# Side-chain requirements of a minibinder against a Chloroflexota metal-dependent hydrolase

The surface covered by the binder on this metal-dependent hydrolase from Chloroflexota has two main parts. One is a stretch of β-sheet with adjoining loops, rich in arginine, lysine and serine. The other is largely helical and mixes aromatic and aliphatic side chains with polar ones.

Target sequence: MPDTKQTLTDANGRQITVLVRHDKRLKKSSRWGWQPDGTILLRVPFRLPKRSIAQLLDQIAAQLQKQEKIAERRTDAELQQRAEYLNQKHFGGKIEWKAIRWVGNMNHRLGSCTNGGPTDGHIRISDKIKGWPQWVVDAVIAHELVHRLHPHHSAEFWATLKAGYPLTERARGFIEGMGFAEGQSYEDD

Starting minibinder, 84 residues: MVDEKTVEGALLFAEFKFNVKISRYEARQEGNKVIVKVFARPSDDLLNFIYMVVDLKTRTFKPEVFIVFSNDESLFDEVMKEIE

The two are predicted to dock like this:
Amino acid sequence: MPDTKQTLTDANGRQITVLVRHDKRLKKSSRWGWQPDGTILLRVPFRLPKRSIAQLLDQIAAQLQKQEKIAERRTDAELQQRAEYLNQKHFGGKIEWKAIRWVGNMNHRLGSCTNGGPTDGHIRISDKIKGWPQWVVDAVIAHELVHRLHPHHSAEFWATLKAGYPLTERARGFIEGMGFAEGQSYEDD
Amino acid sequence: MVDEKTVEGALLFAEFKFNVKISRYEARQEGNKVIVKVFARPSDDLLNFIYMVVDLKTRTFKPEVFIVFSNDESLFDEVMKEIE
Repeated sequence: MPDTKQTLTDANGRQITVLVRHDKRLKKSSRWGWQPDGTILLRVPFRLPKRSIAQLLDQIAAQLQKQEKIAERRTDAELQQRAEYLNQKHFGGKIEWKAIRWVGNMNHRLGSCTNGGPTDGHIRISDKIKGWPQWVVDAVIAHELVHRLHPHHSAEFWATLKAGYPLTERARGFIEGMGFAEGQSYEDD
Repeated sequence: MVDEKTVEGALLFAEFKFNVKISRYEARQEGNKVIVKVFARPSDDLLNFIYMVVDLKTRTFKPEVFIVFSNDESLFDEVMKEIE
């Protein structure tokens, strides 16, 4: 049987193709996962009822819609408010920066902070993580905020970040896992 | 011994990427490969088994979700035989 296609929308408003493939090797289970090109391949048993295939597609769609709704709320203004909240809650309100915004042109990093020069205090957060869990996004923001105090990844940088934001190590584990799944290593700024 | 940081990352990835609540998991390490098996039951008639292999040497990660329309958790063993 030929593959069938469905189109779903990801957290950034981009369309994702789901290929539904009947696979005679599957008896009792269906399989789905992300392909390197960003499509989802859903393999189902040859005789799986159409109702069951629809349930699987609904499950995938629900995941994507949740992320899309989260990303829609995360504007640059919200990002500024979040940075202010984290500064106050975890760093005593003492960190100063000039601008923070979502960017789409970041390939191997999830954030950056410029110290010195014409863009001193400009913080950039990759829009790739715009739909990720808030506690992970917060960890990336906190990391960039701490660069205003410690420009390099010194022992003082890590001590300040870990003392200020307790989920730092857990967030790094999440980011590492996502990087492995996408075939990419995300670099510390 | 298993690399616990890698296991935690895989579990967090599975919860996020596949939108599941993990009931239990098993993890082992075979050389440079960390193998994580996640068992979830999102409804009375639906079993999710997520099989993840993280290769620390090649930096690859191949997660796969197996879904069974059943309330019989012993079918996880049969799904594992299909993988092997």

All structures here are model-generated, and the effects on binding are predicted from them, not measured. Each trial edits the incumbent, the best design so far, and its edits are carried forward only if the variant takes that place. Edited residues always belong to the binder.

(1) Lys17Ala shortens a side chain in helix 1 of the starting design, which has no reliable placement on the target. The modelled interaction is essentially unchanged. The variant cannot be placed either, so the start remains the incumbent.

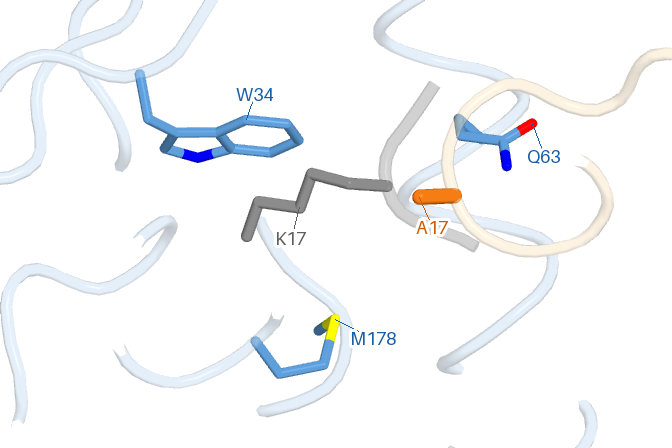
Lys17Ala is shown with the old side chain in gray, the new one in orange, and target Trp34, Gln63 and Met178 in blue. Only one of the repeated predictions is pictured each time, with dashes for its possible hydrogen bonds; some don't hold up in repeat predictions, and the text doesn't count them.

(2) Phe66Ser removes a ring, with no assignable contacts, from strand 4. The variant outperforms the start in silico and becomes the incumbent. The binder now adopts a defined position, with Ser66 grazing target Ser29, Ser30 and Arg31. A rigid ring probably fits poorly against this strand.

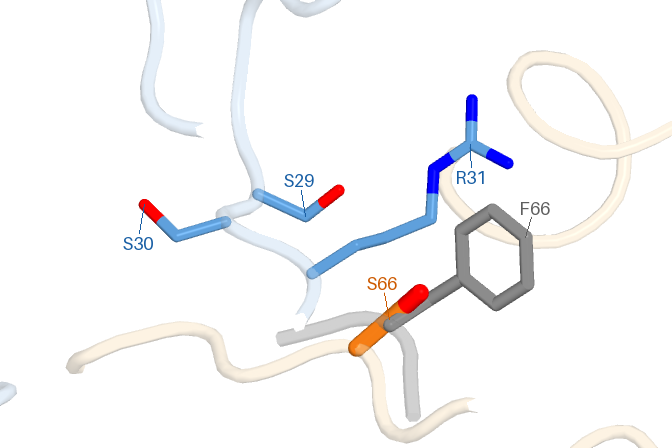
Phe66Ser is shown beside target Ser29, Ser30 and Arg31.

(3) Lys17Arg alters a residue resting on target Trp34, and Leu46His a loop residue lying against target Gln59. The modelled interaction gets weaker, and the binder loses its defined position. Histidine may be a poor substitute for leucine's nonpolar packing, but the two effects are not separated.

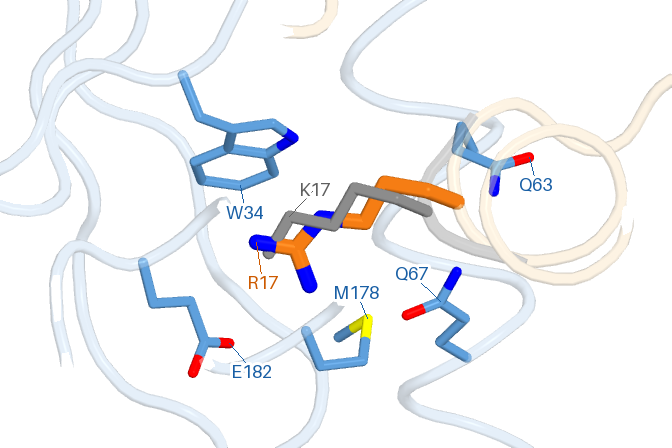
Lys17Arg appears with target Trp34, Gln63 and Met178.

(4) Glu8Gln neutralizes the helix 1 partner of target Arg170, while Glu64Asp shortens a strand 4 residue salt-bridged to target Arg31 and Arg43. The pair underperforms in silico. No dependable complex forms, possibly because the charge pairing with Arg170 is lost, although either edit could be responsible.

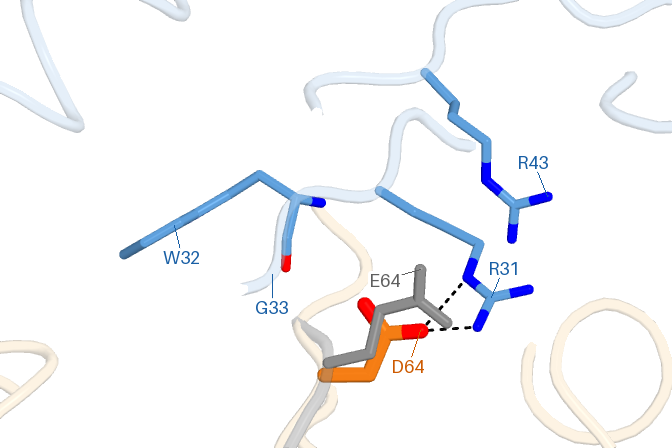
Glu64Asp is drawn near target Arg31 and Arg43.

(5) Glu82Arg reverses a charge in helix 2, where the glutamate hydrogen-bonds to target Ser29 and the backbone of Lys27 and Lys28. A weaker modelled interaction results. The binder's placement becomes uncertain, plausibly because arginine cannot accept those bonds and is repelled by the basic loop.

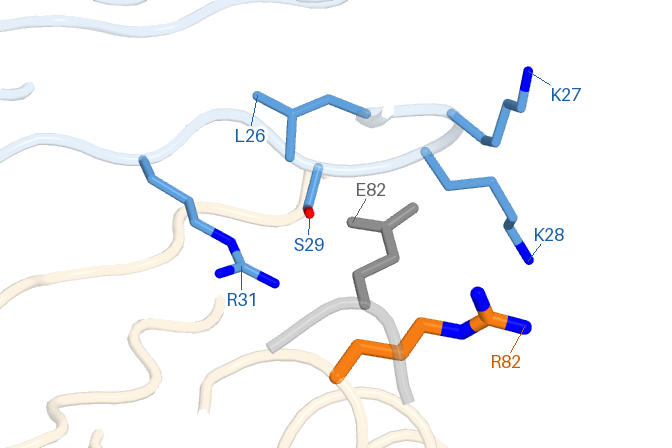
Glu82Arg is shown with target Lys27, Lys28 and Ser29.

(6) Ser66His replaces the serine that skims target Ser29, Ser30 and Arg31. The variant underperforms the incumbent in silico. As with phenylalanine, no settled arrangement emerges, which suggests that rings are hard to accommodate here.

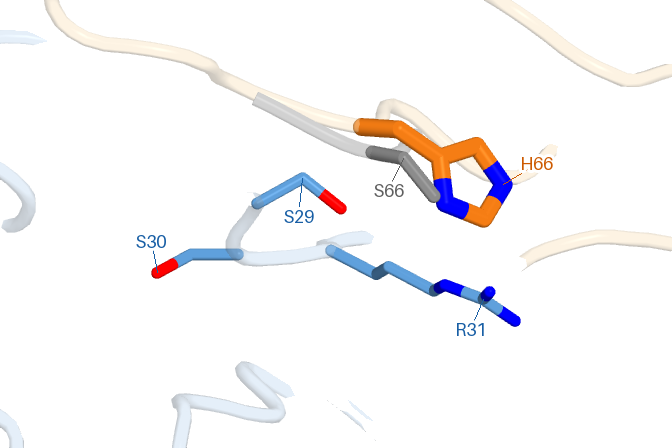
Ser66His appears alongside target Ser29, Ser30 and Arg31.

(7) Arg59Gly removes a loop side chain that pairs with target Glu176 and leans on Phe180. Val65Pro changes a strand 4 residue that contacts target Trp32 and shares a backbone hydrogen bond with it. Together they weaken the modelled interaction, leaving no reliable complex. Proline lacks the amide hydrogen used in strand pairing and glycine cannot form the salt bridge, so both may contribute.

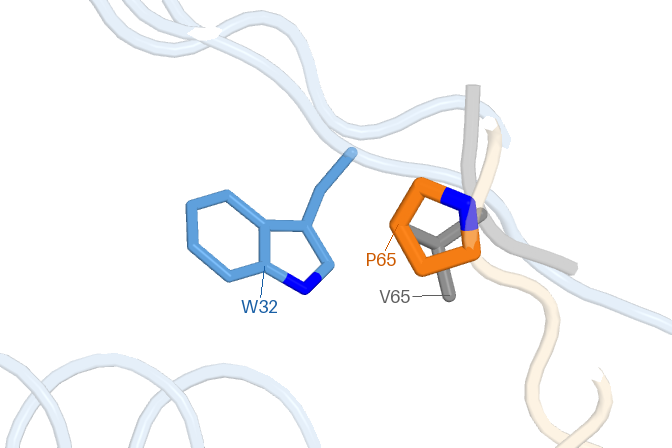
Val65Pro is drawn next to target Trp32.

(8) Gly9Ser and Lys17Arg both fall in helix 1, where the glycine only brushes target Gly173 and the lysine rests on target Trp34. The modelled interaction gets much stronger, and both edits are carried forward. Ser9 hydrogen-bonds to the Gly173 backbone and, along with binder Thr6, packs against target Phe180. Arg17 stays on Trp34 and adds a backbone hydrogen bond to target Gln63. The helix seems better anchored, though neither edit can be credited alone.

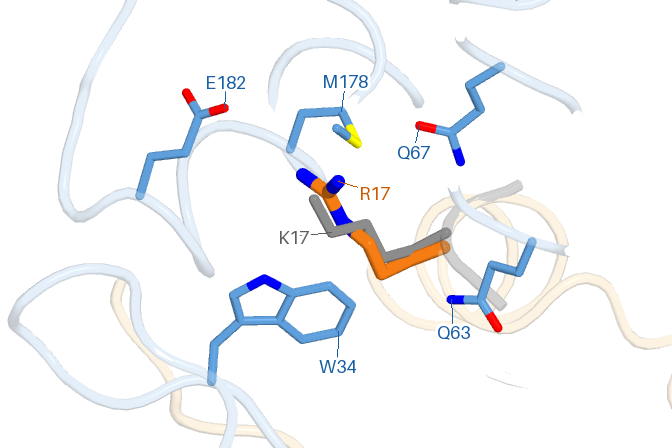
Lys17Arg is shown among target Trp34, Gln63 and Met178.

(9) Leu12Tyr enlarges a helix 1 residue nestled among target Trp135, Arg170 and Phe174, and Lys62Tyr replaces a loop residue touching target Pro36. This variant underperforms by a wide margin in silico. Tyr12 hydrogen-bonds to Arg170 but loses Trp135, and Tyr62 finds no lasting partner. A poor fit of tyrosine in the leucine's site is a likely contributor.

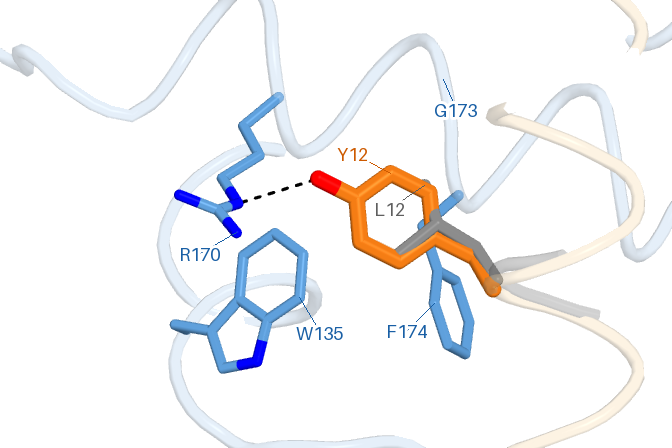
Leu12Tyr appears with target Trp135, Arg170 and Phe174.

(10) Phe61Met changes a loop residue that lies against target Phe180 and Ala181 and bonds backbone to backbone with Phe180. The modelled interaction strengthens, giving a new incumbent. Methionine keeps the same contacts, while binder Glu82 gains packing on target Leu26 and binder Ser9 slips off Phe180. A flexible side chain may settle more easily, but the contacts do not clearly explain the gain.

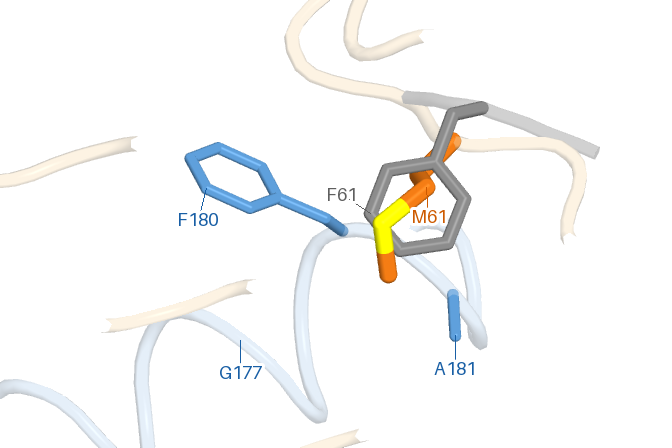
Phe61Met is drawn with target Gly177, Phe180 and Ala181.

(11) Val20Lys and Phe69Leu alter loop residues, the valine lightly touching target Gln63 and the phenylalanine lying on target Gln55 and Leu56. In silico, the combination underperforms. Lys20 holds no persistent contact, and Leu69 meets target Ser52 and Leu56. Helix 1 gains contacts, including a salt bridge from its Glu15 to target Arg170, but binder Phe18 leaves target Trp32, a loss that may outweigh them.

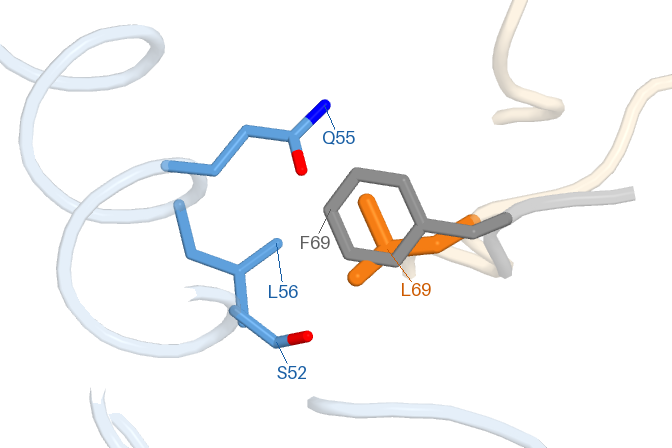
Phe69Leu is shown near target Ser52, Gln55 and Leu56.

(12) Val68Pro changes a strand 4 residue packed against target Ser29, and Ile83Ser a residue near the C-terminus that scarcely reaches target Arg31. The variant outperforms in silico, and both edits are kept. Pro68 makes only glancing contact, whereas Ser83 hydrogen-bonds to target Arg31 and Arg43 and, through its backbone, Arg25. Elsewhere, binder Asn19 and Pro42 engage target Gln63, Arg17 gains a backbone bond to target Trp34, and Phe69 leaves target Gln55 and Leu56. A hydroxyl plausibly suits the arginine cluster better than isoleucine does, though the proline may also matter.

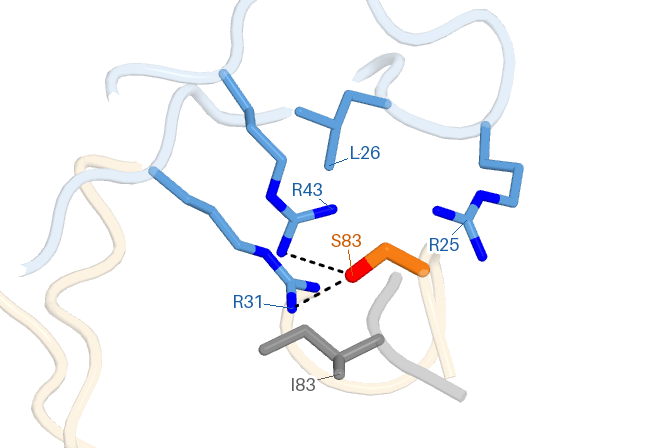
Ile83Ser appears among target Arg25, Arg31 and Arg43.

(13) Phe69Leu is now made alone, in an incumbent whose ring lies across target Lys27, Lys28, Ser29 and Pro45. The modelled interaction stays about level, and the edit is not kept. Leucine preserves a backbone hydrogen bond with Lys28 and packing on Lys28 and Pro45, which apparently suffices.

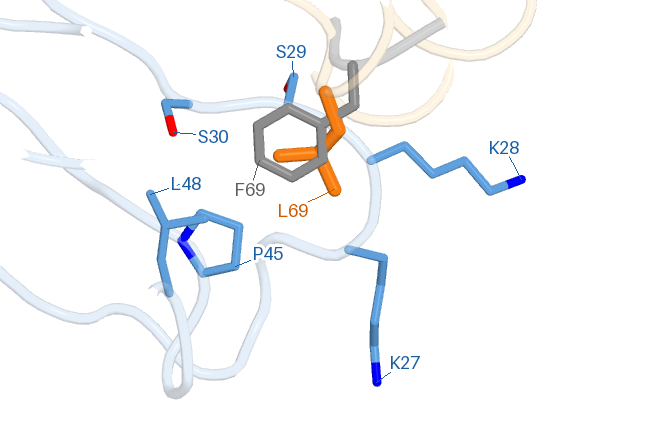
Phe69Leu is drawn beside target Lys27, Lys28, Ser29 and Pro45.

(14) Ser66Arg lengthens a residue that now hydrogen-bonds to target Ser29. The variant roughly matches the incumbent in silico, so serine stays. Arg66 packs against target Arg31 despite their like charges. Unlike a ring, its flexible chain can perhaps bend to fit, with packing offsetting repulsion.

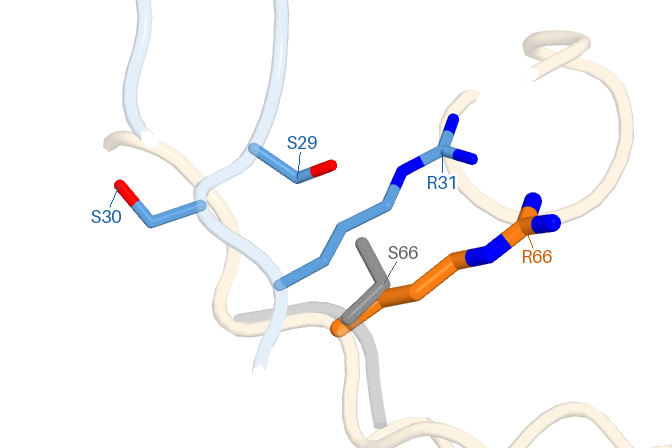
Ser66Arg is shown with target Ser29, Ser30 and Arg31.

(15) Leu12Val trims the helix 1 side chain that contacts target Trp135, Arg170 and Phe174. The modelled interaction becomes far weaker. Valine reaches only Phe174, and binder Thr6 and Phe69 lose their contacts with target Phe180 and Lys27, respectively. The site appears to need leucine's reach, and β-branching may also suit the helix less well.

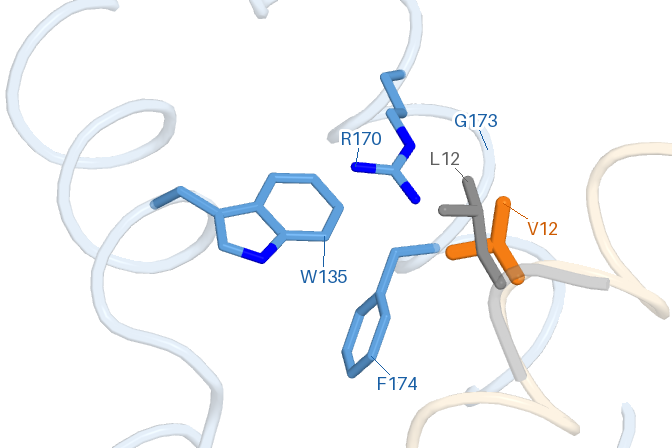
Leu12Val appears near target Trp135, Arg170 and Phe174.

(16) Glu64Arg reverses the charge that pairs with target Arg31 and Arg43. Little changes in silico, and the incumbent stands. Arg64 loses the salt bridges but still lies against Arg31, suggesting that these charge pairs contribute little overall.

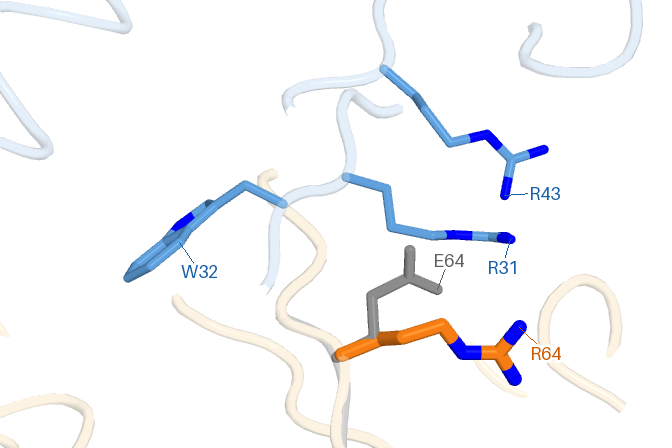
Glu64Arg is drawn with target Arg31, Trp32 and Arg43.

(17) Ser9Asn enlarges the serine that bonds to target Gly173 and, in this incumbent, again touches Phe180. Arg17Met replaces the arginine on target Trp34. The pair underperforms severely in silico. Asn9 keeps the hydrogen bond but loses Phe180, and Met17 merely grazes target Gln63, Leu64 and Met178. Binder Thr6, Glu8 and Phe13 also lose contacts, as if the larger asparagine were levering helix 1 away.

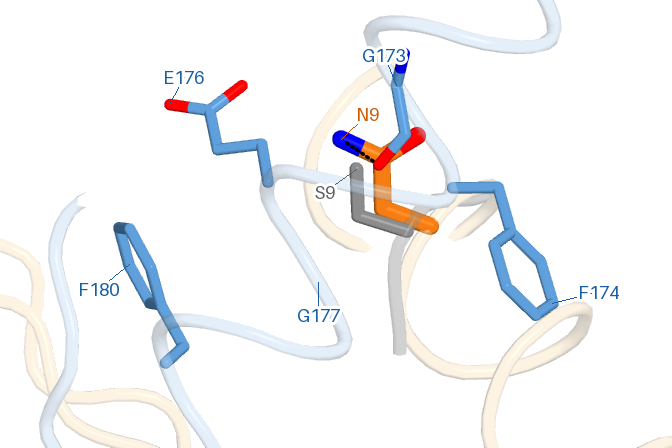
Ser9Asn is shown beside target Gly173, Gly177 and Phe180.

(18) Arg17Met, again at the Trp34 contact, is combined with Met80Phe, at a helix 2 residue that packs against and backbone-bonds to target Arg31. The modelled interaction is about as strong as before, and neither edit is kept. Met17 retains the Trp34 contacts and adds target Met178. Phe80 has no steady partner, while binder Glu82 gains a salt bridge to Arg31. This tolerance of methionine points to Ser9Asn as the likelier cause of the loss in trial 17.

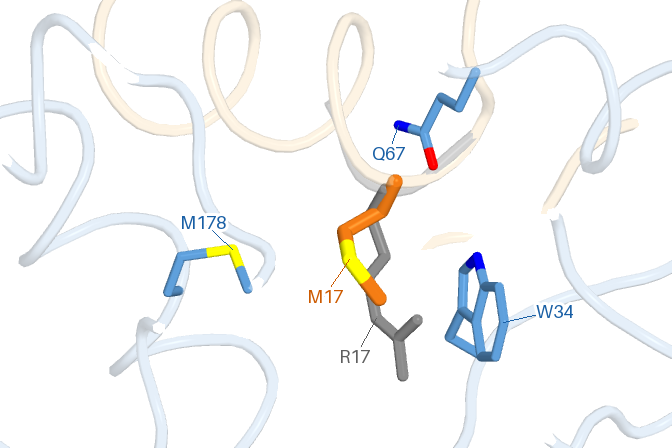
Arg17Met appears with target Trp34, Gln67 and Met178.

The best design overall is that of trial 12, carrying Gly9Ser, Lys17Arg, Phe61Met, Phe66Ser, Val68Pro and Ile83Ser. It far outperforms the start in silico, and its interface is confidently predicted.

Final sequence: MVDEKTVESALLFAEFRFNVKISRYEARQEGNKVIVKVFARPSDDLLNFIYMVVDLKTRTMKPEVSIPFSNDESLFDEVMKESE

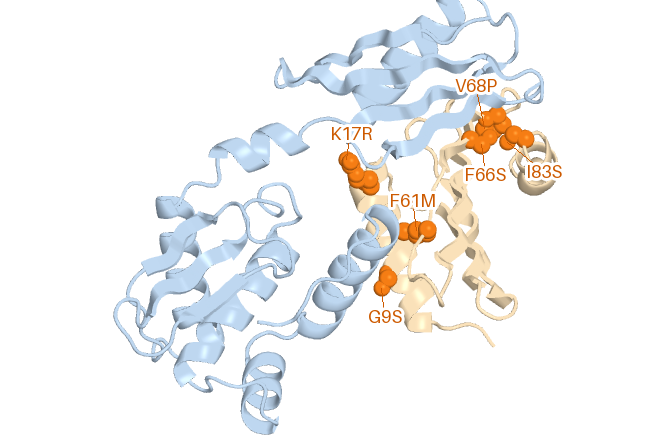
The final complex is shown with the target in pale blue, the binder in pale orange, and side chains that differ from the start as orange spheres.

On the target's helical surface, the predictions favor a closely fitted helix 1. Binder position 12 calls for leucine against target Trp135, Arg170 and Phe174, and position 9 for a small hydrogen-bond donor such as serine facing target Gly173. Binder Phe13, Phe16 and Phe18 extend the nonpolar contact and Glu8 supplies a salt bridge, though none is tested alone. Position 17 accepts arginine or methionine against target Trp34, and methionine is preferred to phenylalanine at 61.

Along the target's sheet and basic loop, the predictions favor intact backbone pairing through binder residues 65, 67 and 69, serine at 66, glutamate at 82, and serine at 83 together with proline at 68. Position 64 tolerates charge reversal, 66 arginine, and 69 leucine. The clearest things to avoid are valine at 12, a ring at 66 and arginine at 82. Paired edits also argue, less firmly, against asparagine at 9, tyrosine at 12, histidine at 46, glycine at 59 and proline at 65.